# Side-chain choices in a minibinder against an N-acetyltransferase

The target was a GCN5-related N-acetyltransferase from Ktedonobacteraceae, or possibly one domain of it. Its binding site combined helices, strands and loops, with aromatic side chains set among many acidic and a few basic ones.

Target sequence: MIQHQAQDVIKAEIAPADHADVKALLDLCAQHDGLALAVNVDNLTHEPGNGFLYYRGGQLIGVAFLFGEWTIEVIGAIHPAYRRQGVGRRLLDAIKNYCRKQAKEGLTIIGVGGWEAGKAFIHAAGGTYTLSEYHMELATTDIKRPAVWRDGLTLRQATPTQAAQVSGIAIQAFGDAEEEVAPWVAKAILKPARRFFLVTLDSSKAVGCISTVAEGDGQVDITAFGILPSFQGKGLGRQVLTMTVEMLLAEGSQRIGLDVETENSHALGLYQSCGFQQTRVDHYYQLQL

Starting binder, 63 residues: MRRLSLRKLVKDGRPWVEVLFVDTEFDFIFRLRFPDTPEGRREGRELFARLRRIVFRFLKVIR

Predicted structure:
Amino acid sequence: MIQHQAQDVIKAEIAPADHADVKALLDLCAQHDGLALAVNVDNLTHEPGNGFLYYRGGQLIGVAFLFGEWTIEVIGAIHPAYRRQGVGRRLLDAIKNYCRKQAKEGLTIIGVGGWEAGKAFIHAAGGTYTLSEYHMELATTDIKRPAVWRDGLTLRQATPTQAAQVSGIAIQAFGDAEEEVAPWVAKAILKPARRFFLVTLDSSKAVGCISTVAEGDGQVDITAFGILPSFQGKGLGRQVLTMTVEMLLAEGSQRIGLDVETENSHALGLYQSCGFQQTRVDHYYQLQL
Amino acid sequence: MRRLSLRKLVKDGRPWVEVLFVDTEFDFIFRLRFPDTPEGRREGRELFARLRRIVFRFLKVIR
């Protein structure tokens, strides 16, 4: 027992005035752990219950970000020097009390990296694993083409008038429902930062889709990549991904990334074969309220 | 703001299961309600799961 220990205080809001202290804590944790949390502090809403701050003696030593309205996802960080001292449990208890009081439907904790102590903590708190998501970055600009290369395969950027064709490919490639995808694609294709490509074979036959998103600061992400089922298993996916990377590099993209769920082990191997390496993994655990 | 939710509610005296997707980047709202019956709950959960995969696939989650 520490007789001169400063008072612990939990604040159930992250206000704009807190952003600098929160960023400093996140930077410290990232430098210590070698992993950055996927949280943009400047994008936080200004609503009460957007997050929790843990202070000891006026020093910010813990943070938890709450995302969602009725089903809540939590990402948190604890100052390295103050770990394994009950701070995480006290934050989680405060969050659970808040969620119960607000009648939230569910609570998910997102565990970053291969953090074994954090996994044990989440399990002891009653968390049940649901899925993992990988962020991958292109590790080299020395891109090796696959041995099998088809000259008739091309990427054609879709225009807004082709939004329905893009949605149609997504329906076939991913099993999406038209009413769930088409309205969103129609709006998103109008945004300059979001490019949708039809993958065509022999100048006319659309066999897949791939999209890119310019995130700013030299970052471009590859999204919505799919090959129609009847064309899968023929090496087209690797070639399409290689063509997309070559295009982005030729355009001057500095960093090329993408996200993959762990249940998609074929897609993970595909990206690895094209020079992508994971730089972050997030593990999702559902917690009972 | 980007929000995808599954919730139960009462509207016009009737119980519903609601799936809601809001994306302020695109001024986009998708809302669908099912009767709060075993079938409606299953349909709601299935729609929520499909939309979550669509959001992950197309939008890259930003936190």
């Amino acid at each position: 027992m520490i007789q001169h220990q400063a008072q612990d205080v939990i604040k159930a809001e992250i206000a704009p005035a807190d952003h600098a202290d929160v960023k400093a804590l996140l930077d410290l944790c990232a430098q210590h752990d070698g992993l950055a949390l996927a949280v943009n502090v400047d994008n936080l809403t200004h609503e009460p219950g957007n997050g929790f701050l843990y202070y000891r003696g006026g020093q910010l030593i813990g943070v938890a970000f709450l995302f969602g309205e009725w089903t809540i996802e939590v990402i948190g960080a604890i100052h390295p020097a103050y770990r394994r001292q009950g701070v995480g449990r006290r934050l989680l208890d405060a969050i659970k009390n808040y969620c119960r009081k607000q009648a939230k439907e569910g609570l998910t904790i997102i565990g970053v990296g291969g953090w074994e102590a954090g996994k044990a903590f989440i399990h002891a708190a009653g968390g049940t694993y649901t899925l993992s998501e990988y962020h991958m970055e292109l590790a080299t600009t020395d891109i090796k083409r696959p041995a099998v290369w088809r000259d008739g395969l091309t990427l054609r950027q879709a225009t807004p008038t082709q939004a329905a064709q893009v949605s149609g490919i997504a329906i076939q490639a991913f099993g999406d429902a038209e009413e769930e995808v088409a309205p969103w694609v129609a709006k998103a294709i109008l945004k300059p930062a979001r490019r949708f490509f039809l993958v065509t074979l022999d100048s006319s036959k659309a066999v897949g889709c791939i999209s890119t998103v310019a995130e700013g600061d030299g970052q471009v992400d590859i999204t919505a990549f799919g090959i129609l089922p009847s064309f899968q298993g023929k090496g087209l996916g690797r070639q399409v991904l290689t063509m997309t990377v070559e295009m982005l590099l030729a355009e001057g993209s500095q960093r090329i990334g993408l996200d993959v769920e762990t249940e998609n082990s074929h897609a993970l191997g595909l990206y690895q074969s094209c020079g992508f390496q994971q730089t972050r993994v997030d593990h999702y655990y559902q917690l009972q309220l | 703001m980007r929000r995808l939710s599954l919730r139960k509610l009462v509207k016009d005296g009737r119980p519903w299961v609601e799936v809601l997707f809001v994306d302020t980047e695109f001024d986009f709202i998708f809302r669908l309600r099912f009767p709060d019956t075993p079938e409606g709950r299953r349909e709601g959960r299935e729609l929520f799961a499909r939309l979550r995969r669509i959001v992950f696939r197309f939008l890259k989650v930003i936190r």

Every structure and every judgment of binding here came from computation rather than experiment. Each candidate was made by mutating the running best binder, initially the starting design, and was compared with it.

## 1. Tyrosine in place of Phe26

Phe26, in a binder loop, lay against target Trp184, Lys187, Ala188, Lys191 and Arg194. With tyrosine there, predicted affinity rose, and the candidate became the running best. The ring lost Lys187 but kept its other neighbors and formed a hydrogen bond to Arg194, which may explain the gain.

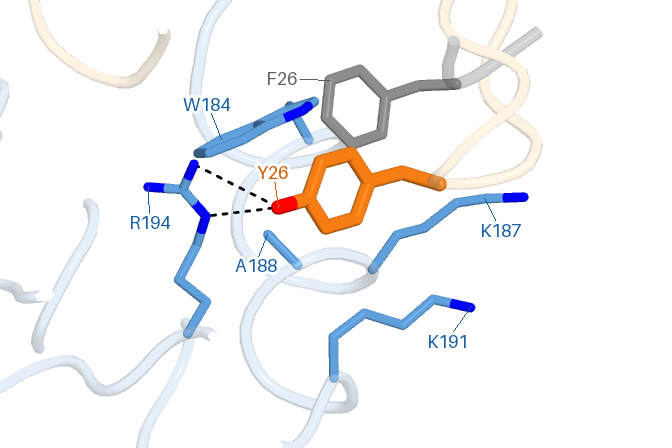
Tyrosine (orange) in place of Phe26 (gray), with target Trp184, Lys187, Ala188, Lys191 and Arg194 (blue). Throughout, dashed lines are the polar contacts of just the one model drawn; the description keeps to bonds found in a majority of the models.

## 2. Tryptophan in place of Arg41

Arg41, on the binder's helix, rested against Trp70 in a target loop. The tryptophan candidate scored far below the running best and could not be placed reliably on the target. A rigid indole may fit poorly where arginine's flexible chain could lie along the target's ring.

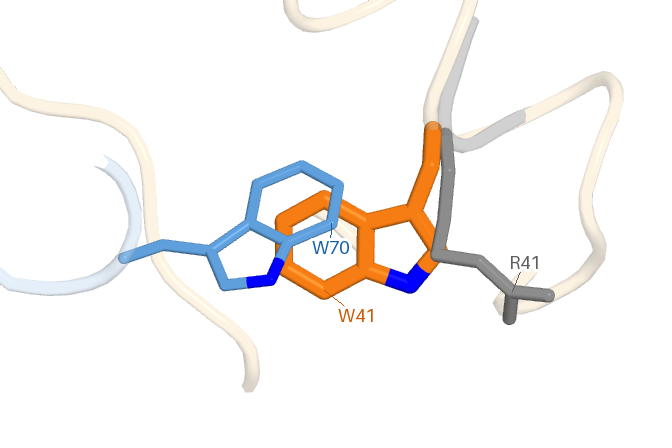
Tryptophan in place of Arg41, overlaid on the earlier pose beside target Trp70.

## 3. Glutamate in place of Arg45, lysine in place of Arg57

On the binder's helix, Arg45 touched target Trp70 and formed a salt bridge with Glu105. Binder Arg57 touched target Phe174, paired with Asp176 and shared a backbone hydrogen bond with Ala224. Predicted affinity fell sharply with these mutations, and the binding mode became uncertain. Repulsion from Glu105 or lysine's shorter reach could have been responsible, but their effects were not separated.

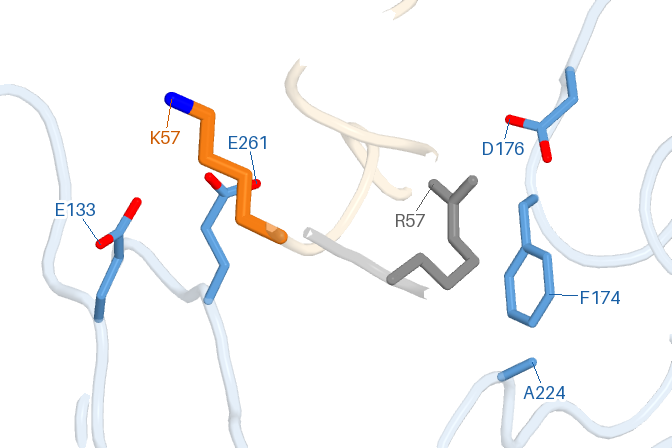
Lysine in place of Arg57, overlaid on the earlier pose near target Phe174, Asp176 and Ala224.

## 4. Leucine in place of Lys8

Lys8, on the binder's first strand, also leaned on target Trp70. Leucine made the candidate far less likely to bind, by the model, and no dependable complex emerged. Lysine can offer an aromatic ring both a slender hydrocarbon chain and a positive charge, which branched, neutral leucine perhaps could not replace.

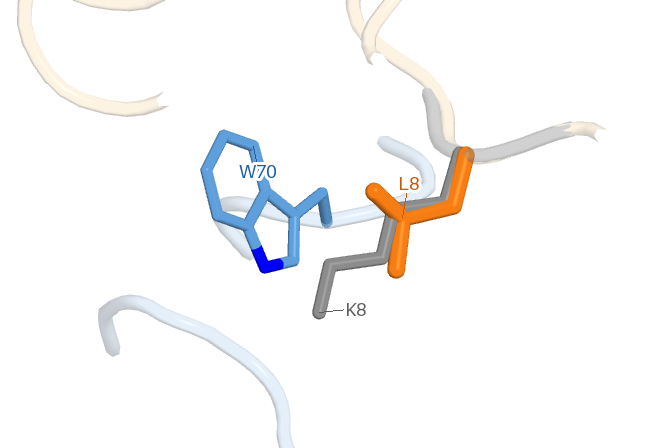
Leucine in place of Lys8, superimposed on the earlier pose beside target Trp70.

## 5. Isoleucine in place of Arg41, alanine in place of Val61

Binder Arg41 contacted target Trp70, whereas Val61, in the binder's final loop, had no steady partner. The candidate was far inferior by the score, and its position on the target was unresolved. Candidate 2 made the loss of arginine the likelier cause, although alanine may have contributed.

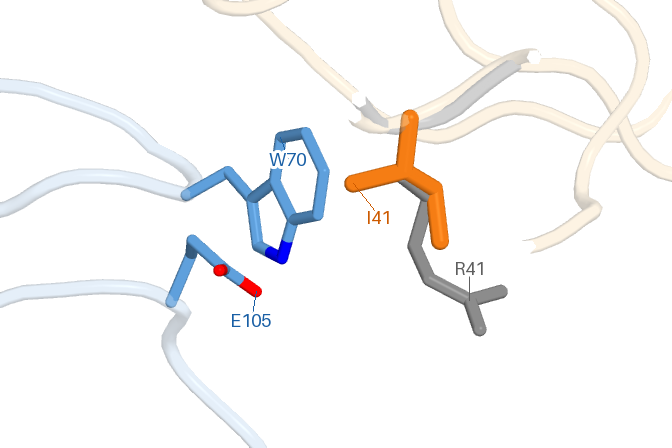
Isoleucine in place of Arg41, overlaid on the earlier pose with target Trp70 and Glu105.

## 6. Isoleucine in place of Arg57

This mutation changed only Arg57, the binder's link to target Phe174, Asp176 and Ala224. It was expected to hurt greatly, and it yielded no trustworthy binding geometry. Isoleucine cannot form a salt bridge, and branching near the backbone suits a helix less well. Either could have mattered.

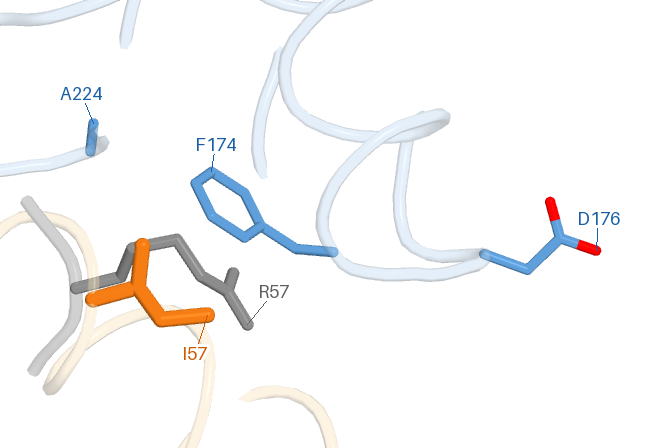
Isoleucine in place of Arg57, with target Phe174, Asp176 and Ala224.

## 7. Tyrosine in place of Phe56, serine in place of Arg63

The binder's helical Phe56 sat against target Glu133, Asp259, Val260 and Glu261. Its terminal Arg63 touched target Phe67 and Ile75, paired with Glu73 and hydrogen-bonded to Tyr284. Together the mutations scored far below the running best, leaving the new contacts undetermined. Serine was probably too short to replace arginine, but tyrosine's hydroxyl might also have crowded its site.

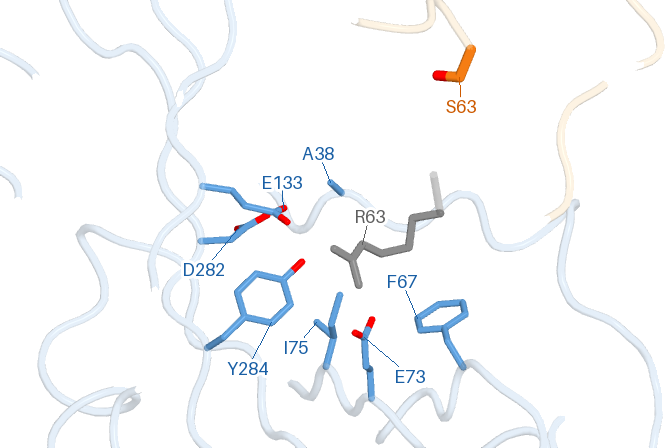
Serine in place of Arg63, overlaid on the earlier pose near target Phe67, Glu73, Ile75 and Tyr284.

## 8. Glutamate in place of Leu47

Leu47, on the binder's helix, touched target Glu180. Predicted affinity was essentially unchanged with glutamate, so leucine stayed. The mutation put like charges close together, and binder Arg50 lost its salt bridge to Glu180. These contacts did not explain why it was tolerated.

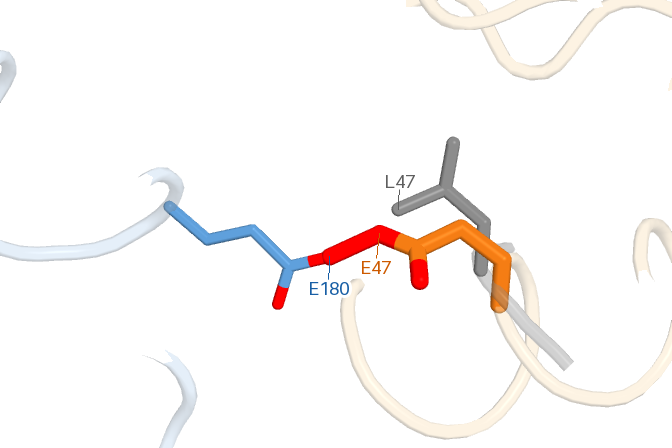
Glutamate in place of Leu47, beside target Glu180.

## 9. Proline in place of Asp23, alanine in place of Leu47

Asp23, on the binder's second strand, only grazed target Trp184, while binder Leu47 met target Glu180. By the model, this candidate was much less likely to bind, and it had no convincing placement. Proline lacks a backbone amide hydrogen and may have disrupted the strand. Position 47 had tolerated glutamate, but that did not clear alanine.

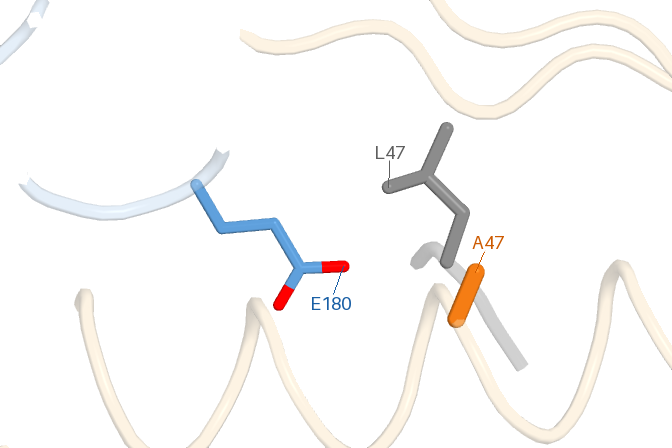
Alanine in place of Leu47, beside target Glu180.

## 10. Glutamate in place of Arg41

This mutation reversed the charge of binder Arg41, next to target Trp70. Predicted affinity dropped steeply, and the complex could not be modelled with confidence. Aromatic, aliphatic and acidic replacements had all fared badly, the aliphatic one alongside another mutation, suggesting that arginine's combination of length and charge mattered.

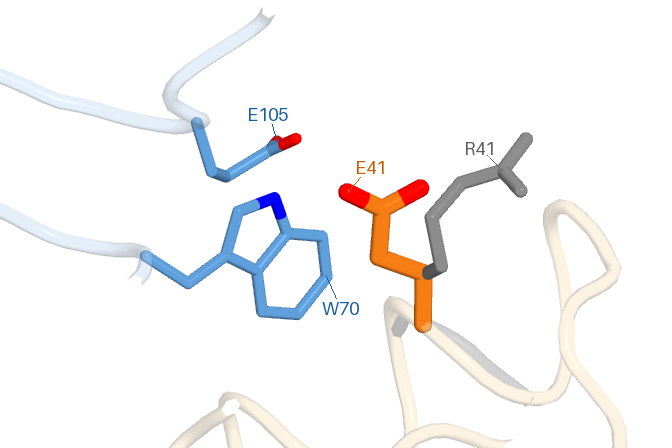
Glutamate in place of Arg41, superimposed on the earlier pose with target Trp70 and Glu105.

## 11. Lysine in place of Arg50

From the binder's helix, Arg50 formed a salt bridge with target Glu180. Lysine was inferior by the score and was not kept. It merely brushed target Ala177, and binder Ile54 lost contact with target Asp176 and Glu180. Since candidate 8 had lost the same bridge without penalty, the loosened packing seemed the better explanation.

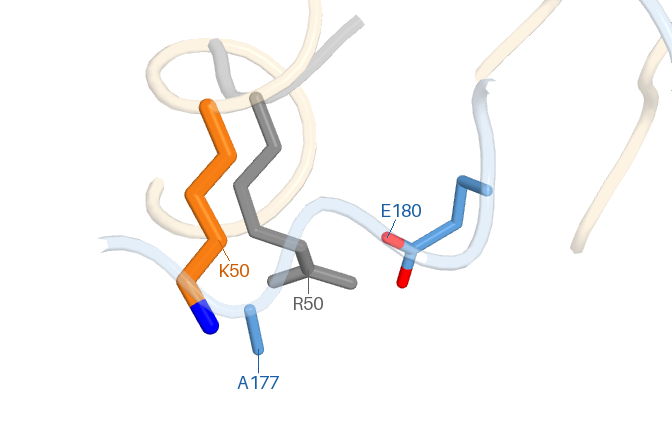
Lysine in place of Arg50, with target Ala177 and Glu180.

## 12. Valine in place of Tyr26

The binder's Tyr26 touched target Trp184, Ala188 and Lys191 and hydrogen-bonded to Arg194. Valine scored far above it, giving a new running best. The smaller side chain nestled against target Lys187, Ala188 and Lys191, giving up Trp184 and Arg194, while binder Lys60 gained contact with target Asp259. A compact residue may have let the binder settle better than either ring did, outweighing tyrosine's hydrogen bond.

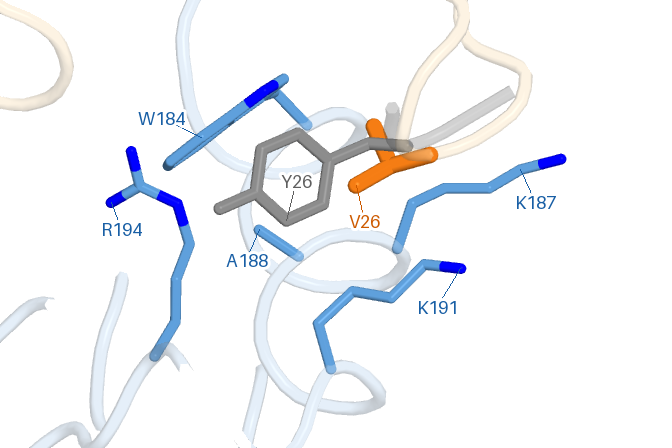
Valine in place of Tyr26, with target Trp184, Lys187, Ala188, Lys191 and Arg194.

## 13. Valine in place of Lys11, glycine in place of Lys60

Lys11, on the binder's first strand, made no lasting target contact. Lys60, in its final loop, touched target Asp259 and formed a salt bridge with Asp221. The pair was expected to help, and both mutations entered the running best. Glycine scarcely reached Asp259, but binder Arg63 gained a salt bridge to target Asp282. Glycine may have freed the tail, or valine steadied the strand; neither was tested alone.

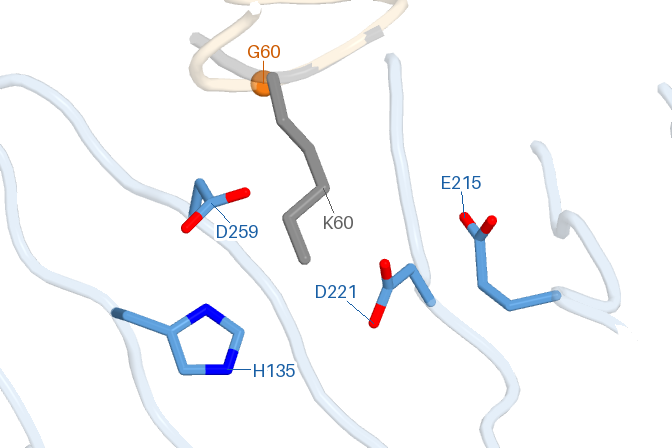
Glycine in place of Lys60, near target Asp221 and Asp259.

## 14. Glutamine in place of Asp27, leucine in place of Phe58

Asp27, on the binder's third strand, lightly touched target Lys187. The binder's helical Phe58 sat among target Val181, Trp184, Phe196 and Ala224, with a backbone hydrogen bond to Arg194. Predicted affinity fell, and neither mutation was kept.

Glutamine made a backbone hydrogen bond to Lys187. Leucine added one to target Thr223 but lost Phe196 and Ala224. Elsewhere, the binder gained contacts with target Glu69 and Trp184 and lost some with Glu180. An underfilled hydrophobic pocket was a plausible cause, though leucine's effect was not isolated.

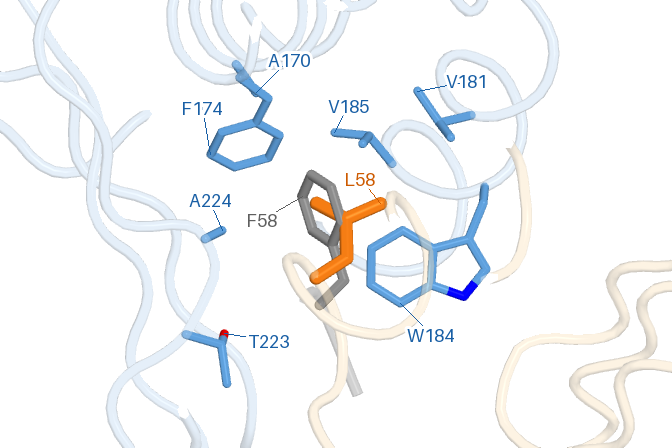
Leucine in place of Phe58, near target Val181, Trp184, Thr223 and Ala224.

## 15. Isoleucine in place of Phe58

Here binder Phe58 changed alone, in its pocket of target Val181, Trp184, Phe196 and Ala224. The candidate was far inferior by the score. Isoleucine retained only Trp184, and binder Leu51 and Ile54 lost contacts too, although binder Phe21, Asp23 and Phe30 gained some. As with leucine, a smaller aliphatic side chain apparently could not fill the ring's space.

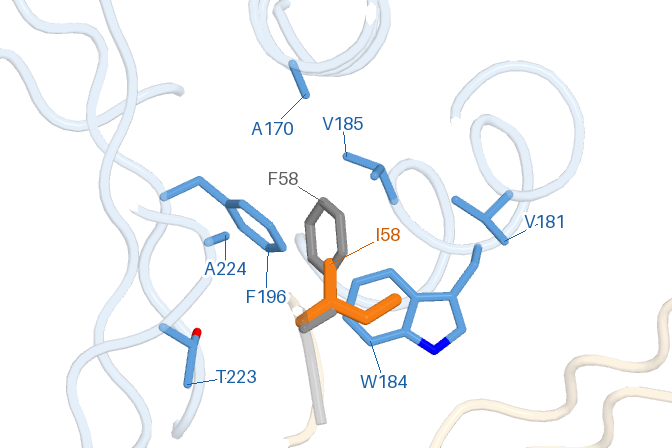
Isoleucine in place of Phe58, near target Val181, Trp184, Phe196 and Ala224.

## The resulting design and its lessons

Candidate 13 was the best overall, carrying valine in place of Lys11, valine in place of Phe26 and glycine in place of Lys60. It scored far above the start, with a confidently predicted interface.

Final sequence: MRRLSLRKLVVDGRPWVEVLFVDTEVDFIFRLRFPDTPEGRREGRELFARLRRIVFRFLGVIR

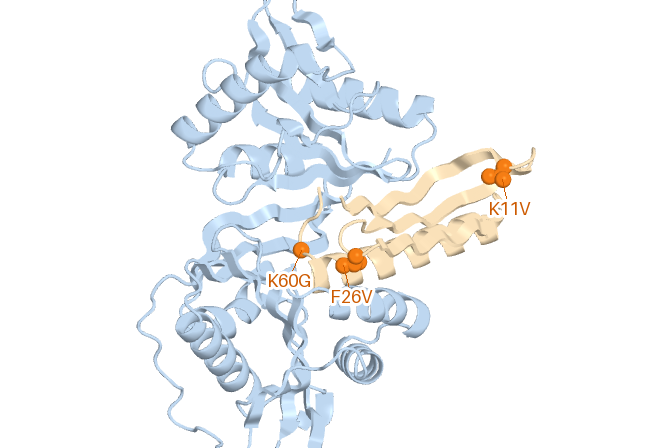
The final complex, with the target pale blue, the binder pale orange and side chains that differ from the start as orange spheres.

The predictions favored a binder helix with phenylalanine at 58 for the target's hydrophobic pocket and arginines at 50 and 57 facing target Glu180 and Asp176. Around target Trp70, they favored long, positive side chains at binder positions 8 and 41. Binder Arg45, Arg52, Ile54, Phe56 and Arg63 also carried the modelled interface, though none was varied alone. Position 26 did best with compact valine, and binder Val11 and Gly60 were favored as a pair.

The predictions argued against rings at 26, smaller aliphatic residues at 58, replacing the basic residues beside target Trp70 and, less certainly, proline at 23. They also cautioned against treating lysine as equivalent to arginine, since at position 50 keeping the charge was not enough.